The starting design is a 70-residue minibinder that lays its first strand alongside a strand of its target, a fibronectin type-III domain of human collagen alpha-1(XX).

Target sequence: PPRALTLAAVTPRTVHLTWQPSAGATHYLVRCSPASPKGEEEEREVQVGRPEVLLDGLEPGRDYEVSVQSLRGPEGSEARGIRARTPTLAP

Starting binder: NGSGNLKPMTKKRIKRLLKRVKKGDFQLVILKKKNIYEIYFNGEPPFYIPKKDEKLFKRFKREFRKKAAQ

Co-folded model of the target and the binder:
């Protein structure tokens, strides 16, 4: 699994994650879903070539479960998870 | 959040998208909606694939993963 998964920044609609590059990885798979889904399906999958990602289009004031998995061709590592909460919009 | 209609993903559009994948410098976002997948590449306006068209979706994911691994 990716090491040093860090929540570098959070805004009301974005989450910025970084992690340590994995030896031999071709790219990374990030999964993000609300911790408490409501109504419409909101799960997303992101594939990136760099050991960082900016998740945007999130809803303010919500908890998200985020996981990152290193990919080496068809094979994937175990995922590493982190929880992030977006702030509410300013009053 | 485009100004209107999402464009359907097609085999031709997949080929064009894959040509623009640069090793180590790309971002693919798949947003799972009720009846469709919305597909964003490098922040560009999205395409969609109906969830019932699993063949096209699996083809897209397979080809993208192969290209990204090069």
């Amino acid at each position: 699994p990716p090491r040093a998964l860090t929540l570098a920044a959070v805004t009301p609609r974005t989450v910025h994650l970084t992690w340590q590059p994995s030896a031999g990885a071709t790219h990374y798979l990030v999964r993000c879903s609300p911790a408490s889904p409501k109504g419409e399906e909101e799960e997303r999958e992101v594939q990136v070539g760099r050991p960082e990602v900016l998740l945007d289009g999130l809803e303010p004031g919500r908890d998200y479960e985020v996981s990152v998995q290193s990919l080496r061709g068809p094979e994937g590592s175990e995922a590493r998870g982190i929880r992030a909460r977006t702030p509410t919009l300013a009053p | 959040n485009g100004s209107g209609n999402l464009k359907p993903m097609t085999k031709k559009r997949i080929k064009r998208l894959l040509k623009r994948v640069k090793k180590g410098d790309f971002q693919l976002v798949i947003l799972k909606k009720k009846n469709i997948y919305e597909i964003y590449f490098n922040g560009e306006p999205p395409f969609y694939i109906p969830k019932k068209d699993e063949k096209l979706f699996k083809r897209f994911k397979r080809e993208f993963r192969k290209k990204a691994a090069q």

Backbone hydrogen bonds join binder residues 26 to 32 to the target stretch from Glu43 to Gly49, while the binder's second helix rests on target Thr26, His27, Gln47 and Leu71. Every structure and binding effect here is computed, not measured. Each candidate makes one or more swaps in the current lead, the best binder so far.

## Candidate 1: position 26

Leucine goes in place of Phe26, a loop residue lying against target His27, Gln47, Val48 and Gly49. The candidate scores below the starting design. The binder shifts, its backbone hydrogen bonds change partners, and its salt bridge to target Arg50 breaks. The ring probably helps hold the strands in register.

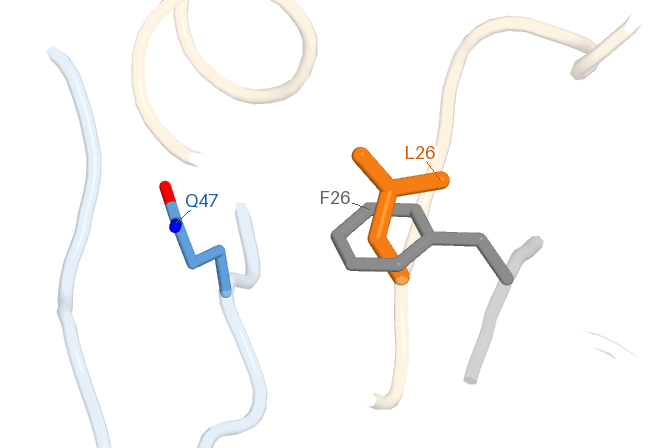
Leucine (orange) in place of Phe26 (gray) beside target Gln47 (blue), with the old binder laid onto the new pose. In every panel, a dashed line is a polar contact in that particular model; the discussion ignores those that don't recur across predictions.

## Candidate 2: position 31

Valine in place of Leu31 shortens a strand side chain that leans on target Arg44. The predicted effect is neutral, and the lead stays. Valine only grazes target Glu41, Glu43 and Arg44, suggesting that leucine's contact contributes little.

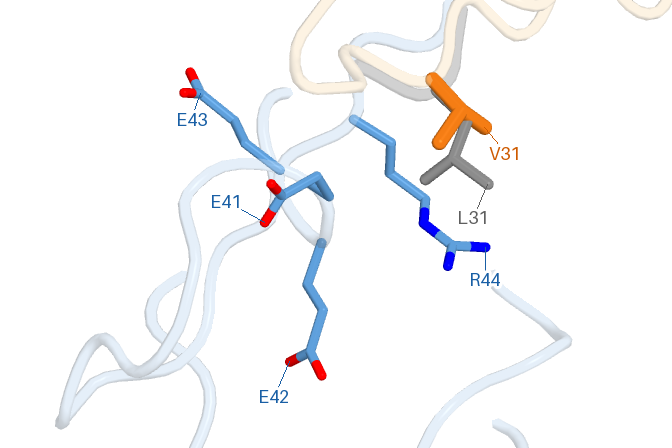
Valine in place of Leu31, with target Glu41 through Arg44.

## Candidate 3: position 32

Next comes tyrosine in place of Lys32, which forms salt bridges with target Glu43 and Glu45 but sits near the target's positive Arg31. The calculation favors the swap, making this the current lead. Tyrosine rests on Glu43 and hydrogen-bonds to Glu45, and binder Ile30 now packs against Glu45 too. This closer fit, perhaps with less charge repulsion, seems to outweigh the lost salt bridges.

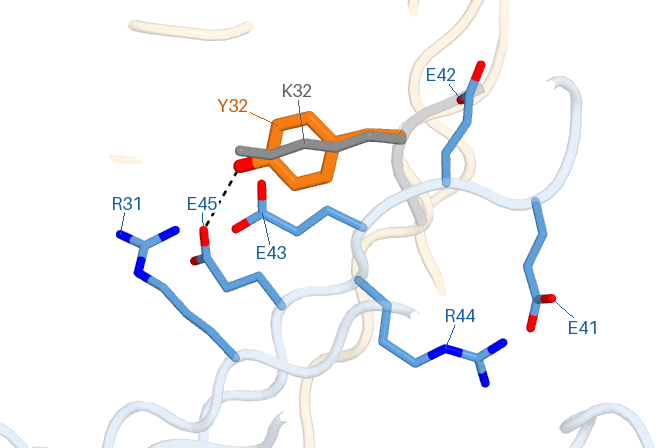
Tyrosine in place of Lys32, with target Arg31, Glu43 and Glu45.

## Candidate 4: position 65

On the helix, valine goes in place of Arg65, which touches target Leu71 and Pro74 and hydrogen-bonds to the backbone of Gly73 and Pro74. This is predicted to stabilize the complex and is carried forward. Valine simply sits against target Gly73. The contacts do not explain the gain, though pinning down a flexible arginine may be costly.

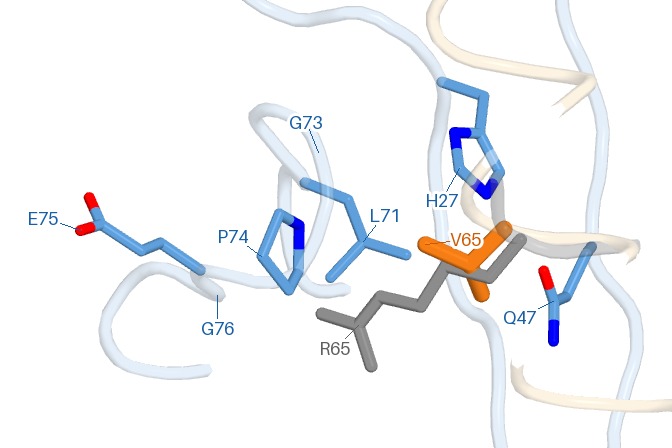
Valine in place of Arg65, with target Leu71, Gly73 and Pro74.

## Candidate 5: positions 4, 25 and 31

This candidate has tyrosine in place of Gly4, glutamate in place of Asp25 and histidine in place of Leu31. Gly4 has no lasting partner, Asp25 pairs with target Arg50, and Leu31 touches target Arg44. It scores level with the lead and is set aside. Tyrosine finds no partner and both arginine contacts survive, although binder Phe26 loses its backbone bond to target Gly49.

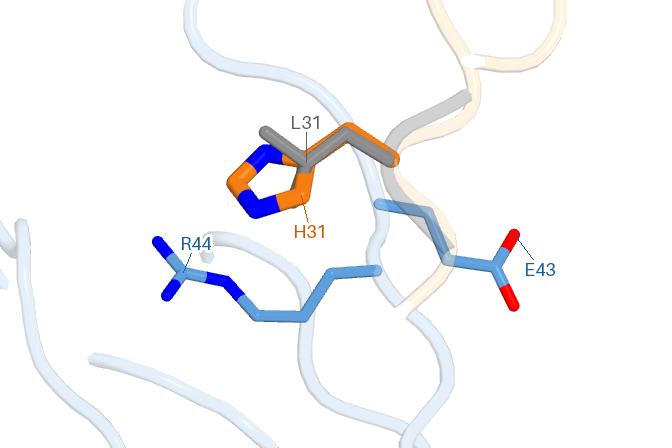
Histidine in place of Leu31, with target Glu43 and Arg44.

## Candidate 6: positions 29, 32 and 51

The swaps are glutamate in place of Val29, lysine in place of Tyr32 and isoleucine in place of Lys51. Val29 touches target Val46, Tyr32 engages target Glu43 and Glu45, and Lys51 has no regular contact. The predicted effect is strongly negative. Binder Glu29 gains a salt bridge to target Arg44 but approaches the target's negative Asp56. Lys32 keeps only its backbone bond, and Ile30 loses its packing. Repulsion and loosening could both contribute.

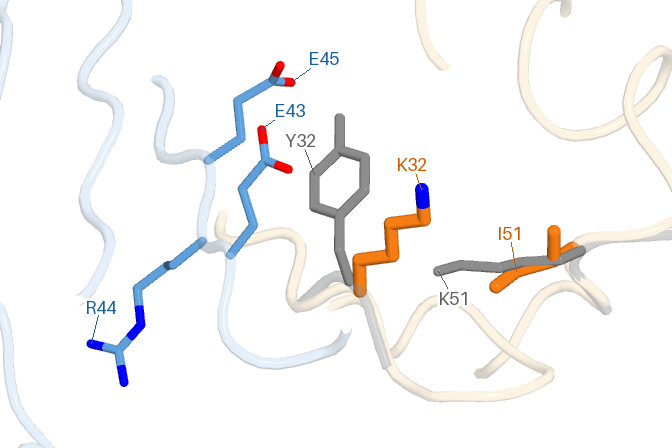
Lysine in place of Tyr32 and isoleucine in place of Lys51, with target Glu43 through Glu45.

## Candidate 7: positions 61, 64 and 69

The helix receives asparagine in place of Lys61, serine in place of Phe64 and phenylalanine in place of Ala69. The old residues meet target Glu45, Gln47 and Thr26, respectively. The result scores far below the lead. Asn61 trades a salt bridge for a hydrogen bond to target Gln47, and Ser64 loses touch. Phe69 covers target His27, Gln47 and Val48 as binder Phe26 leaves them, so the rings may be competing.

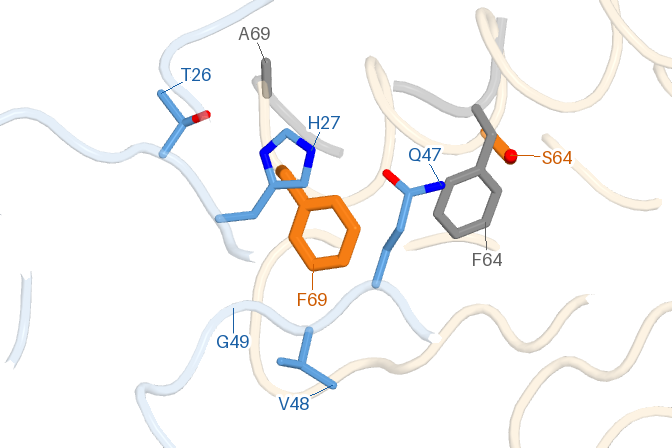
Phenylalanine in place of Ala69 and serine in place of Phe64 near target His27 and Gln47, with the old binder laid onto the new pose.

## Candidate 8: position 32

Lysine in place of Tyr32 now comes alone, removing the ring beside target Glu43 and Glu45. The calculation disfavors it. Lysine makes a salt bridge with Glu43, but the hydrogen bond to Glu45 disappears, as does binder Ile30's packing there. This supports the idea that tyrosine organizes the fit around Glu45.

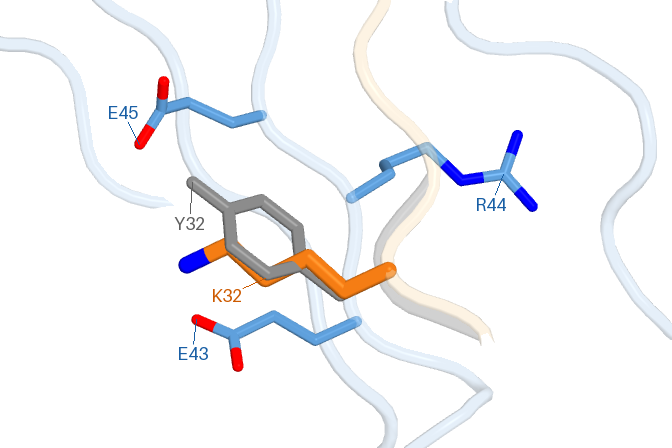
Lysine in place of Tyr32, with target Glu43, Arg44 and Glu45.

## Candidate 9: positions 31, 33 and 46

Histidine in place of Leu31 joins arginine in place of Lys33 and glutamine in place of Pro46. Of these binder residues, only Leu31 consistently touches the target, at Arg44. The trio scores above the current lead and replaces it. Histidine keeps that contact, Arg33 brushes target Glu41, Gln46 has no partner, and binder Val65 now reaches target His27. No single swap can take the credit, though removing proline from a strand plausibly suits the binder's fold.

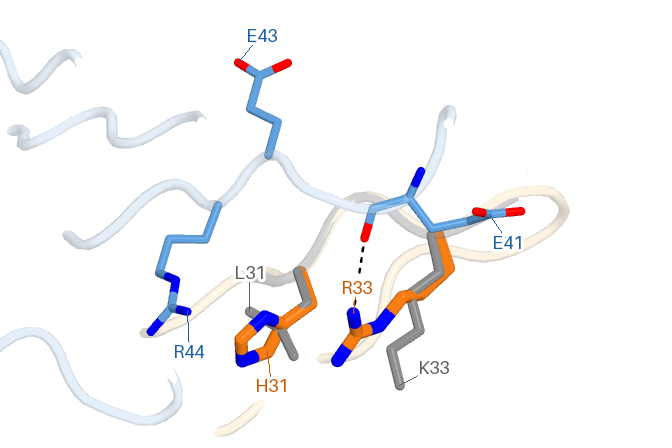
Histidine in place of Leu31 and arginine in place of Lys33, with target Glu41, Glu43 and Arg44.

## Candidate 10: position 34

Tyrosine goes in place of Lys34, a loop residue that skims target Glu40 and Glu41. The calculation shows no preference, so lysine stays. Tyrosine hardly reaches Glu40. Binder Asp25 loses its salt bridge to target Arg50, suggesting that this pair is dispensable.

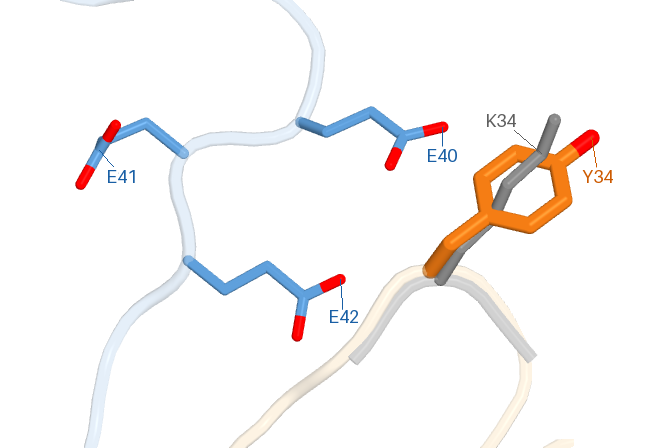
Tyrosine in place of Lys34, with target Glu40 through Glu42.

## Candidate 11: positions 28, 32 and 34

Glutamine in place of Leu28 accompanies histidine in place of Tyr32 and tyrosine in place of Lys34. Leu28 lies against target Gln47, Tyr32 against target Glu43 and Glu45, and Lys34 at the rim. Together the swaps are predicted to destabilize the complex greatly. Gln28 exchanges packing for a hydrogen bond, His32 lacks tyrosine's bond to Glu45, and binder Ile30 and Val65 lose contacts. Positions 28 and 32 are the likelier causes, since Tyr34 alone is neutral.

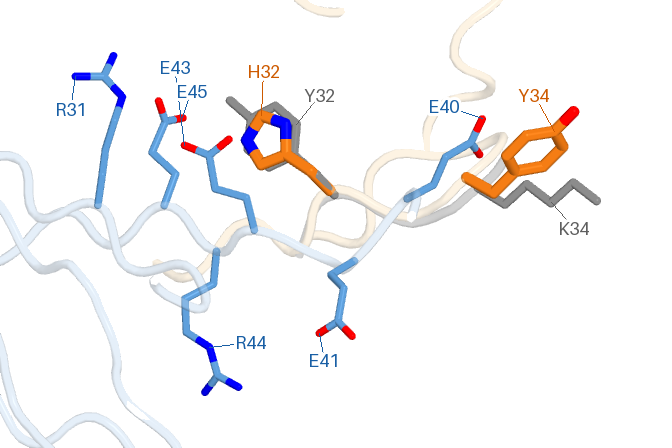
Histidine in place of Tyr32 and tyrosine in place of Lys34, with target Glu40, Glu43, Arg44 and Glu45.

## Candidate 12: position 27

Alanine in place of Gln27 trims a side chain resting on target Val46 and Val48. The predicted effect is negligible, and the lead is unchanged. Alanine makes only glancing contact with target Gln47 and Val48, so glutamine's packing appears to add little.

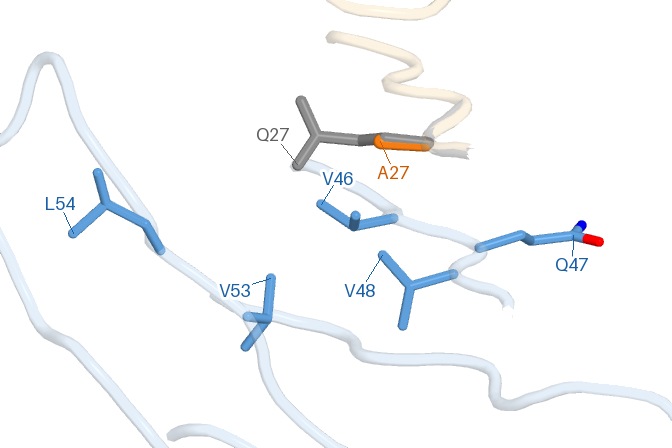
Alanine in place of Gln27, with target Val46, Gln47 and Val48.

## Candidate 13: position 34

Arginine in place of Lys34 retains the positive charge at the edge of target Glu40 and Glu41. It scores about even with the lead and is not kept. Arginine merely brushes Glu41, probably too loosely to matter.

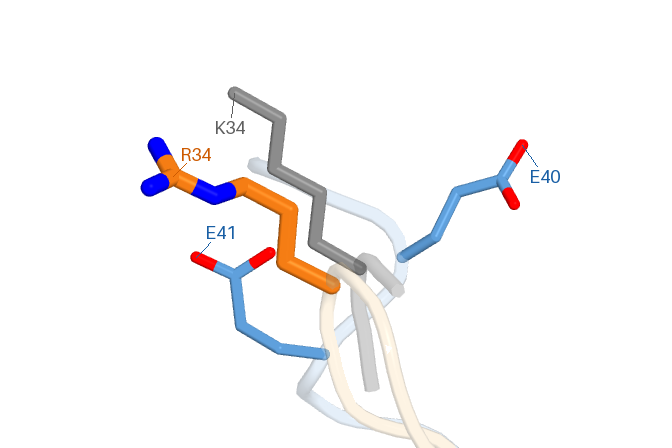
Arginine in place of Lys34, with target Glu40 and Glu41.

## Candidate 14: positions 34, 64 and 65

Here the binder has phenylalanine in place of Lys34, leucine in place of Phe64 and arginine in place of Val65. Lys34 borders the target's acidic loop, Phe64 covers target Gln47, and Val65 meets target His27 and Gly73. The calculation strongly disfavors the set. Phe34 reaches target Glu40 and Arg65 target Leu71, but Leu64 scarcely meets Gln47. Binder Leu28, His31 and Tyr32 also lose contacts, hinting that helix changes unsettle the strand.

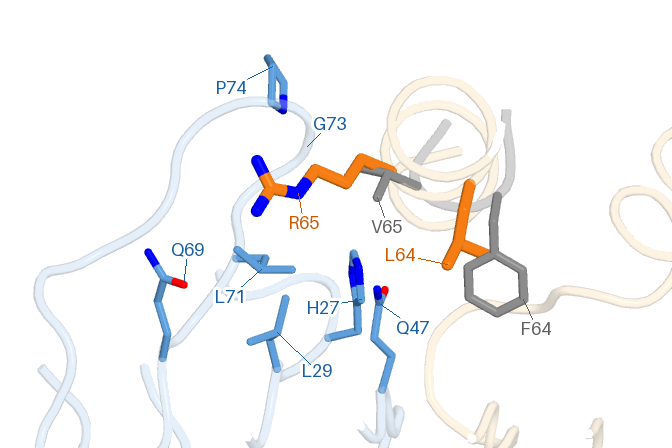
Arginine in place of Val65 and leucine in place of Phe64, with target His27, Gln47, Leu71 and Gly73.

## Candidate 15: positions 30, 32 and 64

Valine goes in place of Ile30, asparagine in place of Tyr32 and leucine in place of Phe64, whose side chains rest on target Glu45, Glu43 and Gln47, respectively. The candidate scores far below the lead. The backbone bonds persist and Leu64 still touches Gln47, but packing from binder positions 28 and 30 goes, along with tyrosine's hydrogen bond. The smaller side chains may collectively underfill the interface.

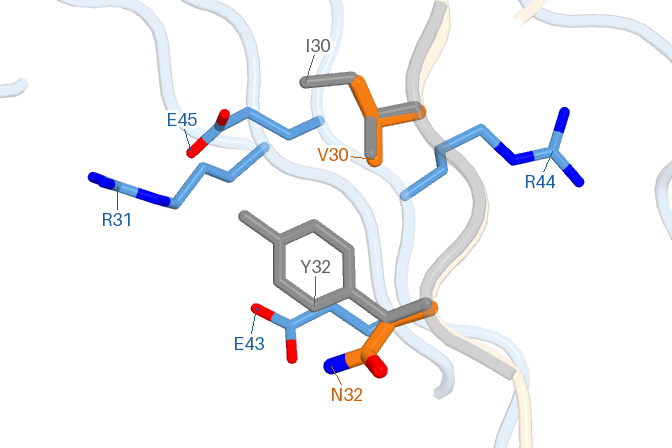
Asparagine in place of Tyr32 and valine in place of Ile30, with target Arg31, Glu43 and Glu45.

## Candidate 16: position 64

Lysine in place of Phe64 puts a charge where the ring meets target Gln47. The predicted effect is large and negative. Lysine forms a salt bridge with target Glu45 and hydrogen-bonds to Gln47, yet binder Phe26, Leu28 and Ile30 all lose packing. The ring apparently supports these neighbors in a way that polar bonds do not replace.

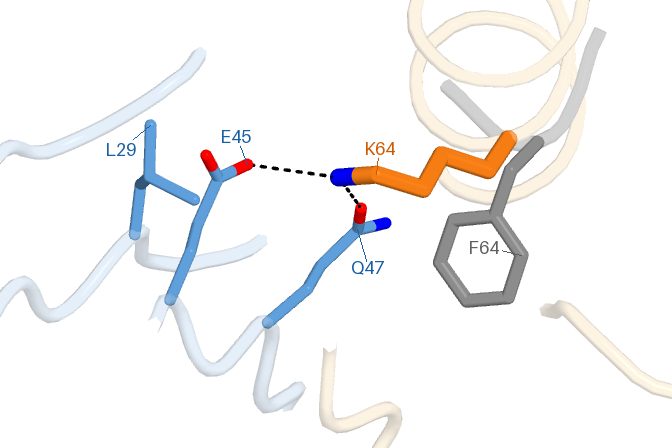
Lysine in place of Phe64, with target Leu29, Glu45 and Gln47.

## What this target wants

The best design is candidate 9, which scores far above the start. It carries His31, Tyr32, Arg33, Gln46 and Val65.

Final binder: NGSGNLKPMTKKRIKRLLKRVKKGDFQLVIHYRKNIYEIYFNGEPQFYIPKKDEKLFKRFKREFVKKAAQ

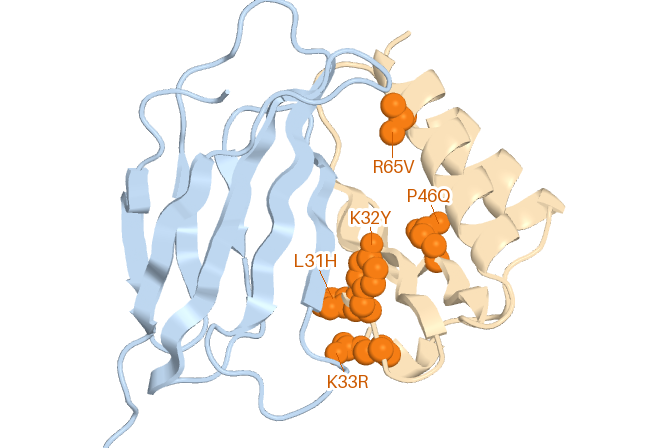
The final complex, with the target pale blue, the binder pale orange and the side chains that differ from the start as orange spheres.

The predictions favor a binder strand paired with target Glu43 to Gly49 and backed by bulky, mostly nonpolar side chains. Even glutamate and glutamine offer carbon stems to pack against. On the binder, the clearest preferences are phenylalanine at 26 and 64, tyrosine at 32, and compact valine over arginine at 65. Leu28, Val29, Ile30 and the salt-bridging Lys61 also look worth keeping, though they are only changed in combinations. Binder positions 25, 27, 31 and 34 tolerate the swaps tried.

The calculations argue against shrinking the central side chains or trading their packing for salt bridges. More tentatively, they discourage an acidic residue near target Asp56 and a second ring on the patch that binder Phe26 already covers.